Reading a nanobody interface with a DUF1311 protein

The starting design is a nanobody modelled against a DUF1311 domain-containing protein from Alphaproteobacteria. Every structure and binding outcome here comes from computation, not experiment.

Target: MKRLAFLIAAMLATVTVAHAQQIPRYDAAAYCRQISDTGGGSAVVYNGCMDMEQNAYNKRKPQWPSLPAKTRAYCDSLARMGGGGSYTVLDGCIDMEIGAVGSTPALALEWQGTYL

Starting nanobody: QVQLVESGGGLVQAGGSLRLSCTASGYTSSIVLLAWYRQAPGKERELVAAIFTGNNTAYADSVKGRFTISRDNTKNTVSLQMDSLKPEDTAVYYCNAITFNARTGEFNAFWGQGTQVTVSS

In silico complex, binder last:
Amino acid sequence: MKRLAFLIAAMLATVTVAHAQQIPRYDAAAYCRQISDTGGGSAVVYNGCMDMEQNAYNKRKPQWPSLPAKTRAYCDSLARMGGGGSYTVLDGCIDMEIGAVGSTPALALEWQGTYL
Amino acid sequence: QVQLVESGGGLVQAGGSLRLSCTASGYTSSIVLLAWYRQAPGKERELVAAIFTGNNTAYADSVKGRFTISRDNTKNTVSLQMDSLKPEDTAVYYCNAITFNARTGEFNAFWGQGTQVTVSS
Repeated sequence: MKRLAFLIAAMLATVTVAHAQQIPRYDAAAYCRQISDTGGGSAVVYNGCMDMEQNAYNKRKPQWPSLPAKTRAYCDSLARMGGGGSYTVLDGCIDMEIGAVGSTPALALEWQGTYL
Repeated sequence: QVQLVESGGGLVQAGGSLRLSCTASGYTSSIVLLAWYRQAPGKERELVAAIFTGNNTAYADSVKGRFTISRDNTKNTVSLQMDSLKPEDTAVYYCNAITFNARTGEFNAFWGQGTQVTVSS
């Protein structure tokens, strides 16, 4: 009785951890449509944006489970702020949180308005 | 308010080169896209080139291989190097910025006043 209940609780704990480690799902098409529509409505802008979203997703999907939990939570929150969410925003946030030592691209931060 | 100031337009012979520059100031939101558009007389404004925050670029087919968009983050400038210019490149060129405000979820567009490029045969 006690040993069976312990095994069930352990299996539930492992399932919960696995779900928390999946890369978030964003509606990147909605994000890219907002960018293109806000500007000149260019299909070239939309397609370029979608290519960037796909590349960022492909880069971070395999790495996502190995990221610190605080980095995952913070960067997911930031990436969801506009449209349907953005993997390019997620990727940039992760670079700043784990890849940056000292002179992280301050120019990219300046262009992004780091203090959102 | 984002302010965009263009420079570098002028008159050039076909086959020549020009470099346009655009300086952005006054932004408090993230700039997610910088772009150059152009408008020739009697035509709709069209995209020429765009550069995203990750330095990825996109170009109209008519300018691929001849034009290069780049940015200099130390001077808060975006540039368009235009090589092998043709008379059909004659237009007013506009700098464009798209911002995203994470507090409001709003995207906004800003435009420069435009700079004339004239390519003579």

Numbering runs sequentially along each chain, without an antibody scheme. The nanobody's CDR1 residues V32 and L33 rest on target I35 and V45, and F52 in CDR2 covers target G48, C49 and M52. In CDR3, F100 meets target M81 and G82, while F107 spans target Y31, Q34, I35, T38 and G82. From the framework, Y37 hydrogen-bonds to the backbone of target G40, and L47 lies against target V44 and V45.

All replacements are in the nanobody. Each trial is built on and compared with the template, the best design so far.

1. What does L33F + Y59K do? The pair is predicted to be strongly deleterious, and no reliable pose emerges. L33 in CDR1 sits against target V45, where a rigid ring may not fit, while Y59 in CDR2 only grazes target V44. Either replacement could be responsible, and neither is kept.

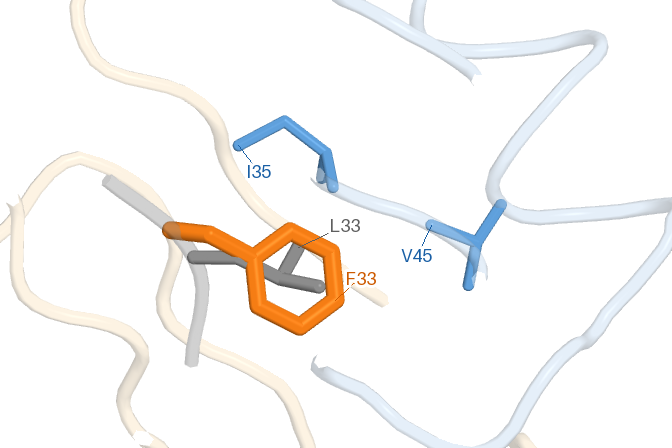
L33F beside target I35 and V45, with the old side chain gray, the new one orange and target residues blue. Throughout, dashed lines are the polar contacts of just the one model drawn; only those that persist from model to model count as bonds in the text.

2. How does S30G, in CDR1, fare? It is predicted to be beneficial and joins the template. Serine brushes target Q112, G113 and L116, whereas glycine brushes target T114. Such faint contacts do not explain the gain, though glycine's backbone freedom may help the loop settle.

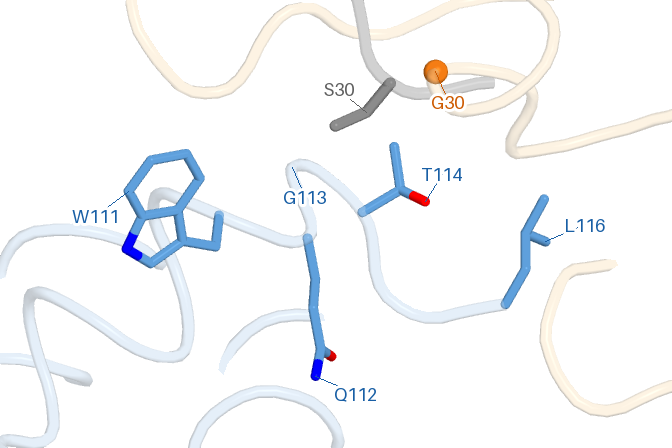
S30G near target W111, Q112, G113, T114 and L116.

3. What follows from I98L + N108S, both in CDR3? The prediction is strongly deleterious, with no trustworthy placement of the nanobody. I98 lies against target T38 and G39, while N108 scarcely reaches T38. Leucine branches farther from the backbone and may fit poorly here, but the two replacements cannot be separated. The template stays.

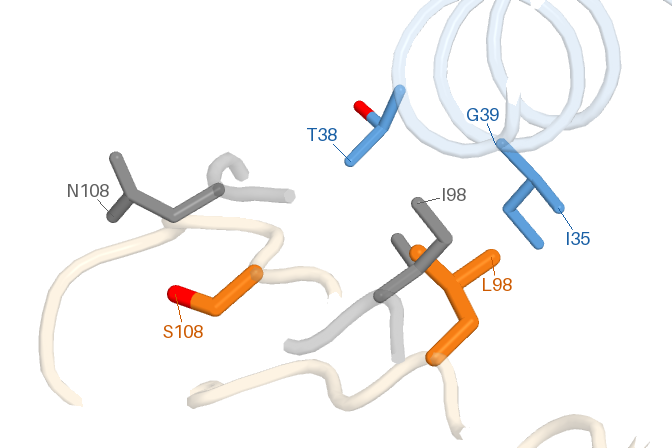
I98L + N108S with target I35, T38 and G39.

4. And N56Y + I98V? This combination is predicted to be beneficial, and both are carried forward. In CDR2, tyrosine keeps asparagine's contact with target M52 and adds target N55. The shorter V98 meets target I35 and T38 instead of T38 and G39. Binder V32 and L33 gain packing on target I35, while binder W111 leaves target G39. A smaller residue at 98 may let CDR1 sit closer, although this trial cannot divide the credit.

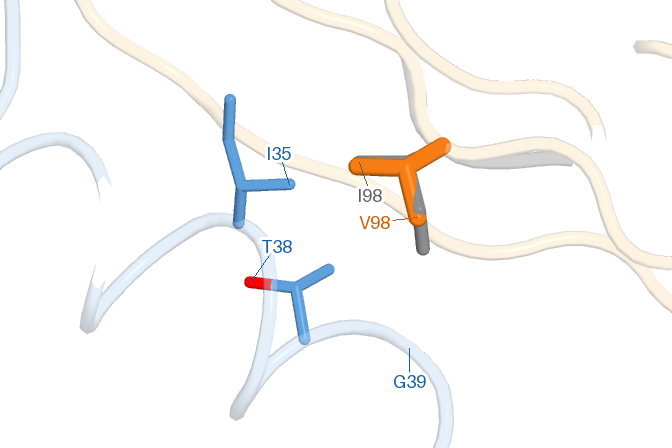
I98V with target I35, T38 and G39.

5. What is the effect of L33I + N96Q? It is predicted to be neutral, so the template stands. I33 holds target I35 but gives up target V45. In CDR3, the longer Q96 turns a faint touch on target G39 into packing and a backbone hydrogen bond. The pose shifts, binder Y37 moves its hydrogen bond from target G40 to G39, and binder Y56 bonds to target D51. Gains and losses appear to cancel.

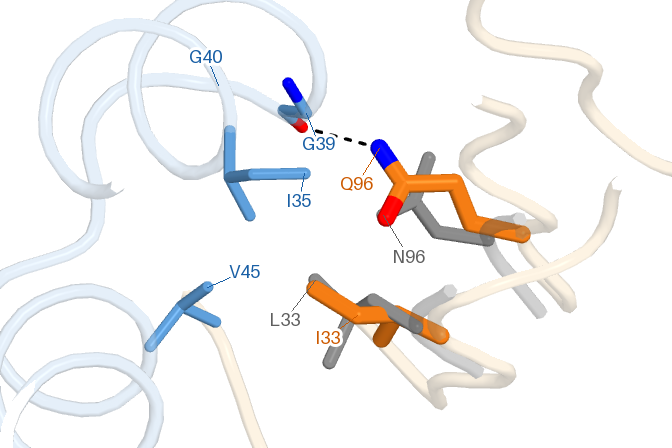
L33I + N96Q with target I35, G39, G40 and V45.

6. Where does A50I + G105Y lead? To a strongly deleterious prediction, and both are dropped. I50 in CDR2 presses on target V45, which alanine hardly reaches. Y105 in CDR3 lies on target G82 and G83, where glycine only skims M81 and G82. The pose moves, binder L33 loses target I35 and V45, and binder F52 also loses V45. The added bulk may displace better contacts than it supplies.

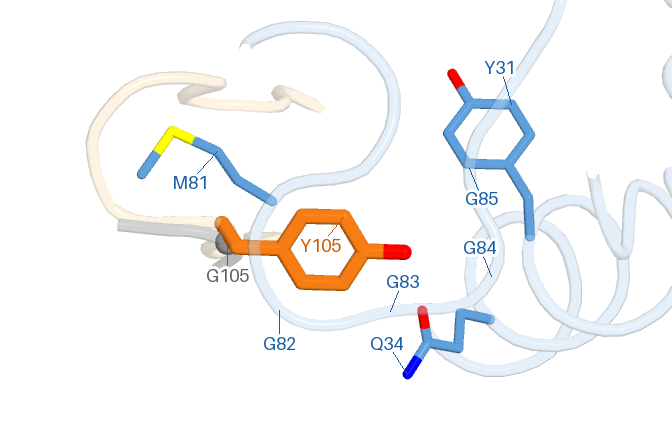
G105Y with target Y31, Q34, M81 and G82 through G85.

7. How does F52R + A102L compare? It is predicted to be strongly deleterious, yields no dependable pose, and is discarded. F52 covers target V45, G48, C49 and M52, a largely nonpolar helical surface that offers little to a charged arginine. A102 in CDR3 has only glancing contact with target L78 and M81. Chemistry points to F52R, though it is not tested alone.

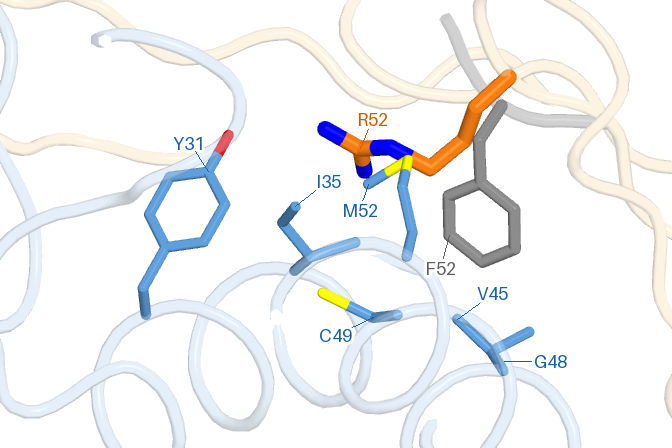
F52R, laid onto the earlier design's pose, with target Y31, I35, V45, G48, C49 and M52.

8. What comes of Y56R + F100E? The predicted effect is neutral, and the template is unchanged. R56 keeps target M52 and trades N55 for a salt bridge with target D51. F100 packs against target Y31, M81, G82 and V89, whereas E100 keeps Y31 and hydrogen-bonds to it and to the G82 backbone. These charges find polar partners, which plausibly offsets the lost packing.

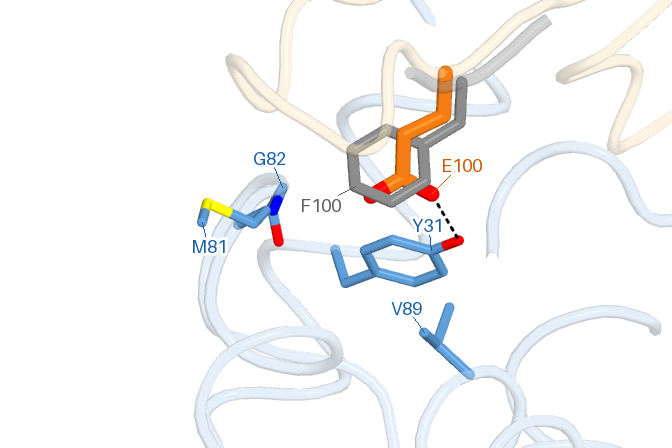
F100E with target Y31, M81, G82 and V89.

9. What about A102F alone? It is predicted to be neutral and is not adopted. The ring reaches target L78 and V89, a nonpolar match that alanine is too short to make. However, binder F100 loses target Y31 and V89, so the new ring may merely take over surface from its neighbour.

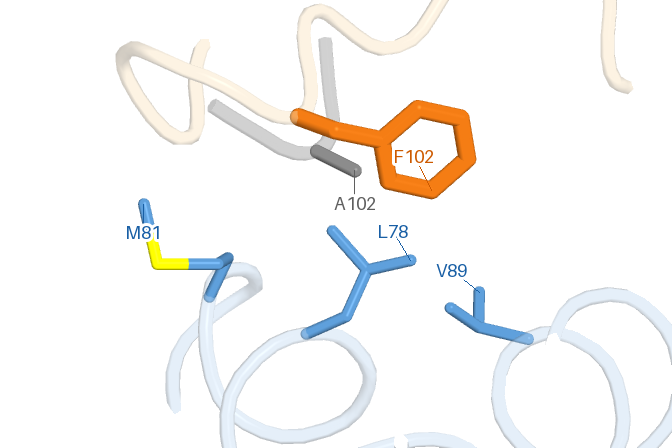
A102F with target L78, M81 and V89.

10. How does A102L + N108T turn out? Neutral is again the prediction, leaving the template in place. L102 makes firmer contact with target M81 than alanine does, and T108, like asparagine, only grazes target T38. Leucine's tolerance here strengthens the inference that F52R causes the loss in trial 7.

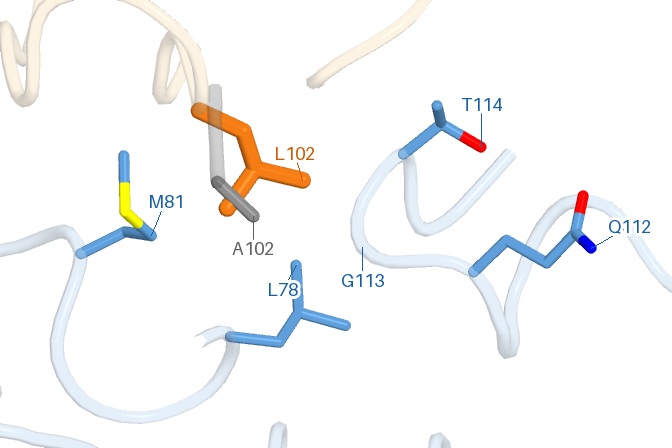
A102L with target L78, M81, Q112, G113 and T114.

11. What does G105D do? The replacement is predicted to be neutral and is set aside. Aspartate skims target M81 and G82 as glycine does, and also G83, while binder F100 loses target Y31 and V89. The charge finds no partner, but probably stays exposed enough to cost little.

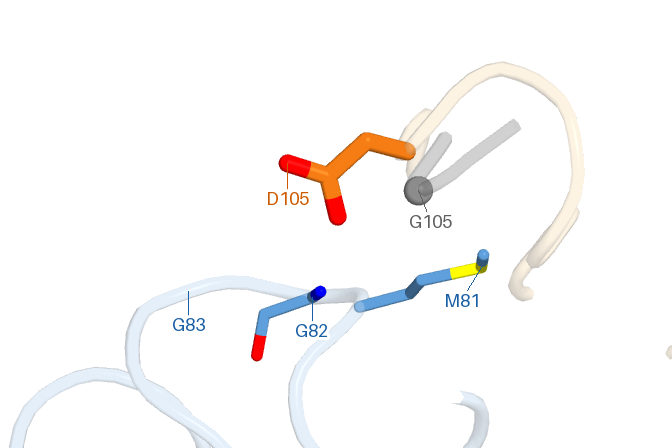
G105D with target M81, G82 and G83.

12. What happens with Y56F? A neutral result is predicted, so tyrosine remains. The pose shifts, and phenylalanine lies against target D51 and M52 instead of M52 and N55. The hydroxyl seems dispensable, with contact on target M52 the common feature.

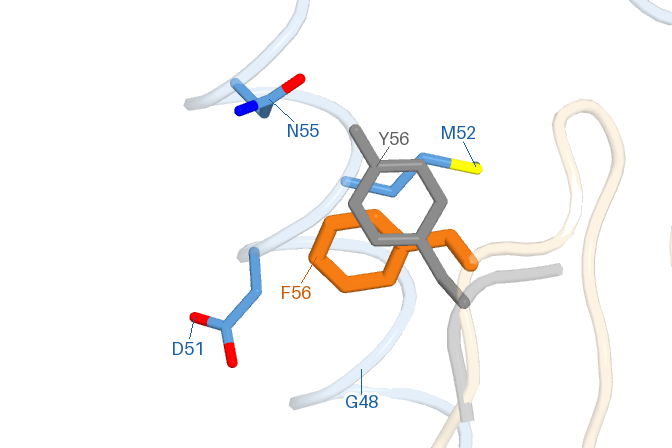
Y56F with target G48, D51, M52 and N55.

13. How is F107Q + A109L received? This CDR3 pair is predicted to be strongly deleterious, with no convincing pose, and is not retained. F107 bridges target Y31, Q34, I35, T38 and G82, a broad surface that a flexible, polar glutamine would probably cover poorly. A109 already meets target T38, so leucine may crowd it. Either change, or both, could be at fault.

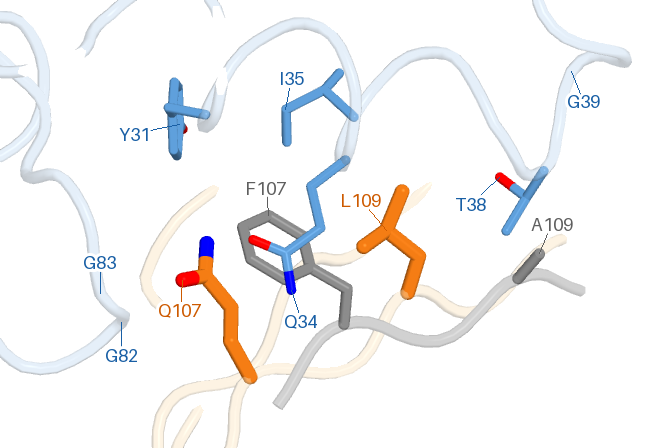
F107Q + A109L with target Y31, Q34, I35, T38, G39, G82 and G83.

14. What of A102P + G105L? Together they are predicted to be beneficial, and they enter the template. Both new side chains pack against target M81, which alanine and glycine only brush, although binder F100 loses target Y31 and V89. Methionine suits such nonpolar partners, and proline may also steady CDR3. Neither replacement is tried separately, so the gain belongs to the pair.

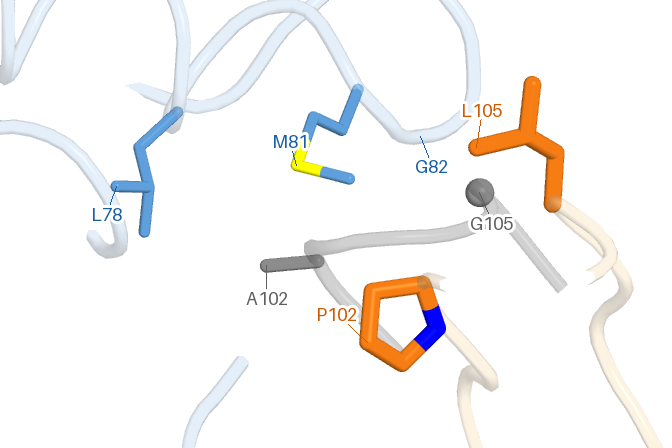
A102P + G105L with target L78, M81 and G82.

15. What results from Y56A + F100Y? The pair is predicted to be strongly deleterious and is dropped. A56 still touches target M52, though with a much smaller side chain. F100 in this template contacts target M81, G82 and L116, but tyrosine keeps only G82. Its hydroxyl may lack room or a partner, and losing the ring at 56 may also matter.

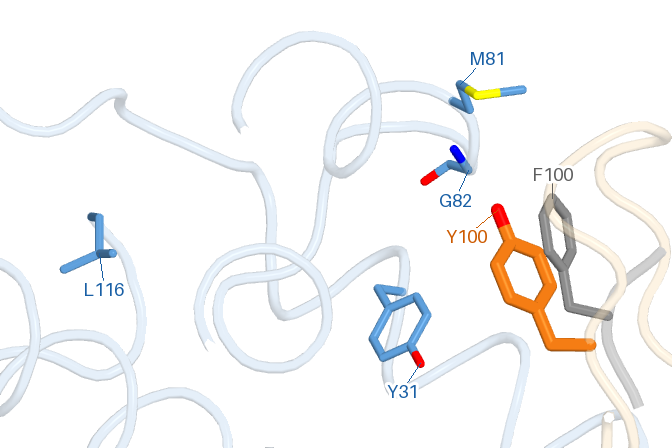
F100Y with target Y31, M81, G82 and L116.

16. How does V32I perform? Its predicted effect is neutral, and valine stays. Isoleucine keeps target I35 but loses target L116, and neighbouring binder L33 comes away from target I35 and V45. Binder Y56 gains a hydrogen bond to target D51, which may compensate.

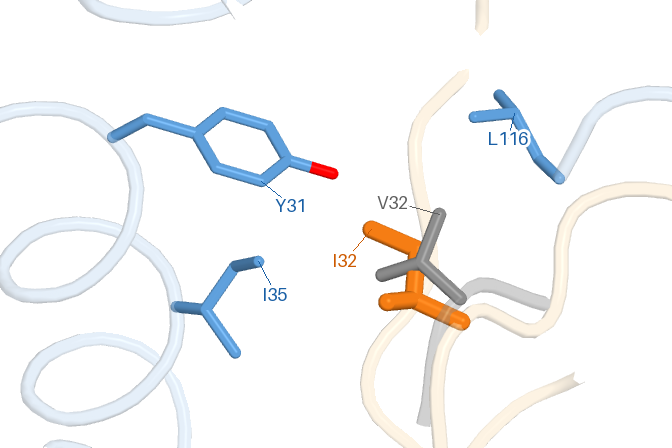
V32I with target Y31, I35 and L116.

17. What does V98M + F100Y bring? It is predicted to be strongly deleterious, no credible pose is found, and the template holds. V98 rests on target T38, where methionine may be too long, and the packing of F100 on target M81, G82 and L116 is again put at risk. F100Y recurs from trial 15, which makes it suspect without isolating it.

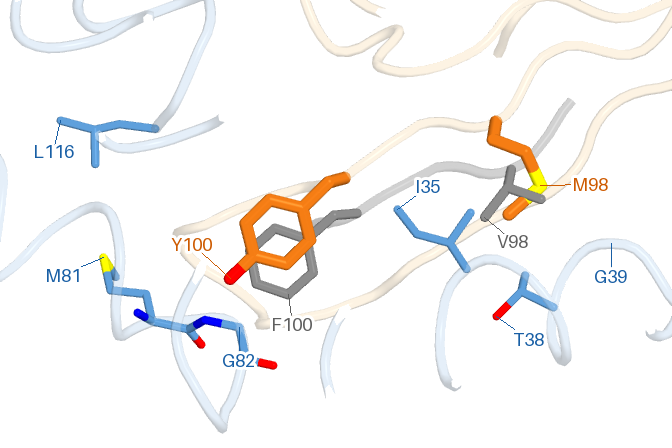
V98M + F100Y with target I35, T38, G39, M81, G82 and L116.

18. And V98I by itself? It is predicted to be deleterious, so valine is kept. Isoleucine adds target G39 to the contact with T38, yet binder Y37 loses target S42, binder L105 loses target M81, and binder W111 loses target G40. One extra carbon seems to loosen the fit elsewhere, which suggests that I98V contributes to the gain in trial 4.

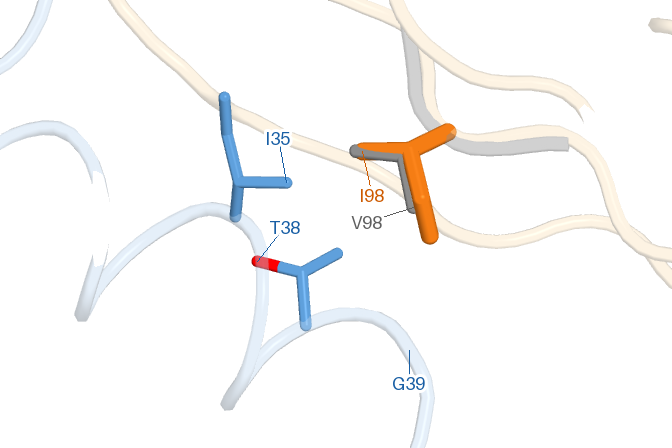
V98I with target I35, T38 and G39.

The best design overall carries S30G + N56Y + I98V + A102P + G105L. It is predicted to bind far better than the start, and its interface is modelled with confidence.

Final nanobody: QVQLVESGGGLVQAGGSLRLSCTASGYTSGIVLLAWYRQAPGKERELVAAIFTGNYTAYADSVKGRFTISRDNTKNTVSLQMDSLKPEDTAVYYCNAVTFNPRTLEFNAFWGQGTQVTVSS

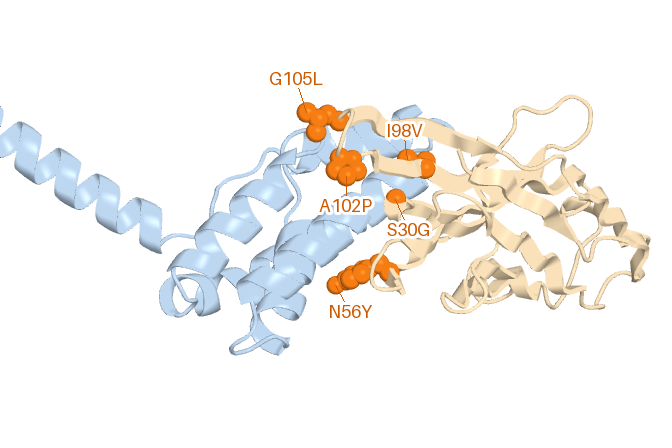
The whole final complex, with the target pale blue, the nanobody pale orange and side chains that differ from the start as orange spheres.

For this target, the predictions favor a closely fitted, mostly nonpolar surface. Binder F52 covers the helix around target V45 to M52, and binder F107 spans target Y31 to T38 and G82. Both look best left aromatic, although each is changed only alongside another residue. Aliphatic side chains at binder 32, 33 and 47 cover target I35, V44 and V45, while binder Y37 and W111 hold the target's G40 loop.

The predictions also favor glycine at binder 30, compact valine at 98 against target T38, and P102 with L105 beside F100 on target M81. Position 56 accepts an aromatic ring on target M52, or arginine paired with target D51 when E100 accompanies it. They weigh against side chains larger than valine at 98 and, less certainly, against tyrosine at 100, charge at 52, and added bulk at 33, 50 or 109. A new contact appears to be worth little if it dislodges those already in place.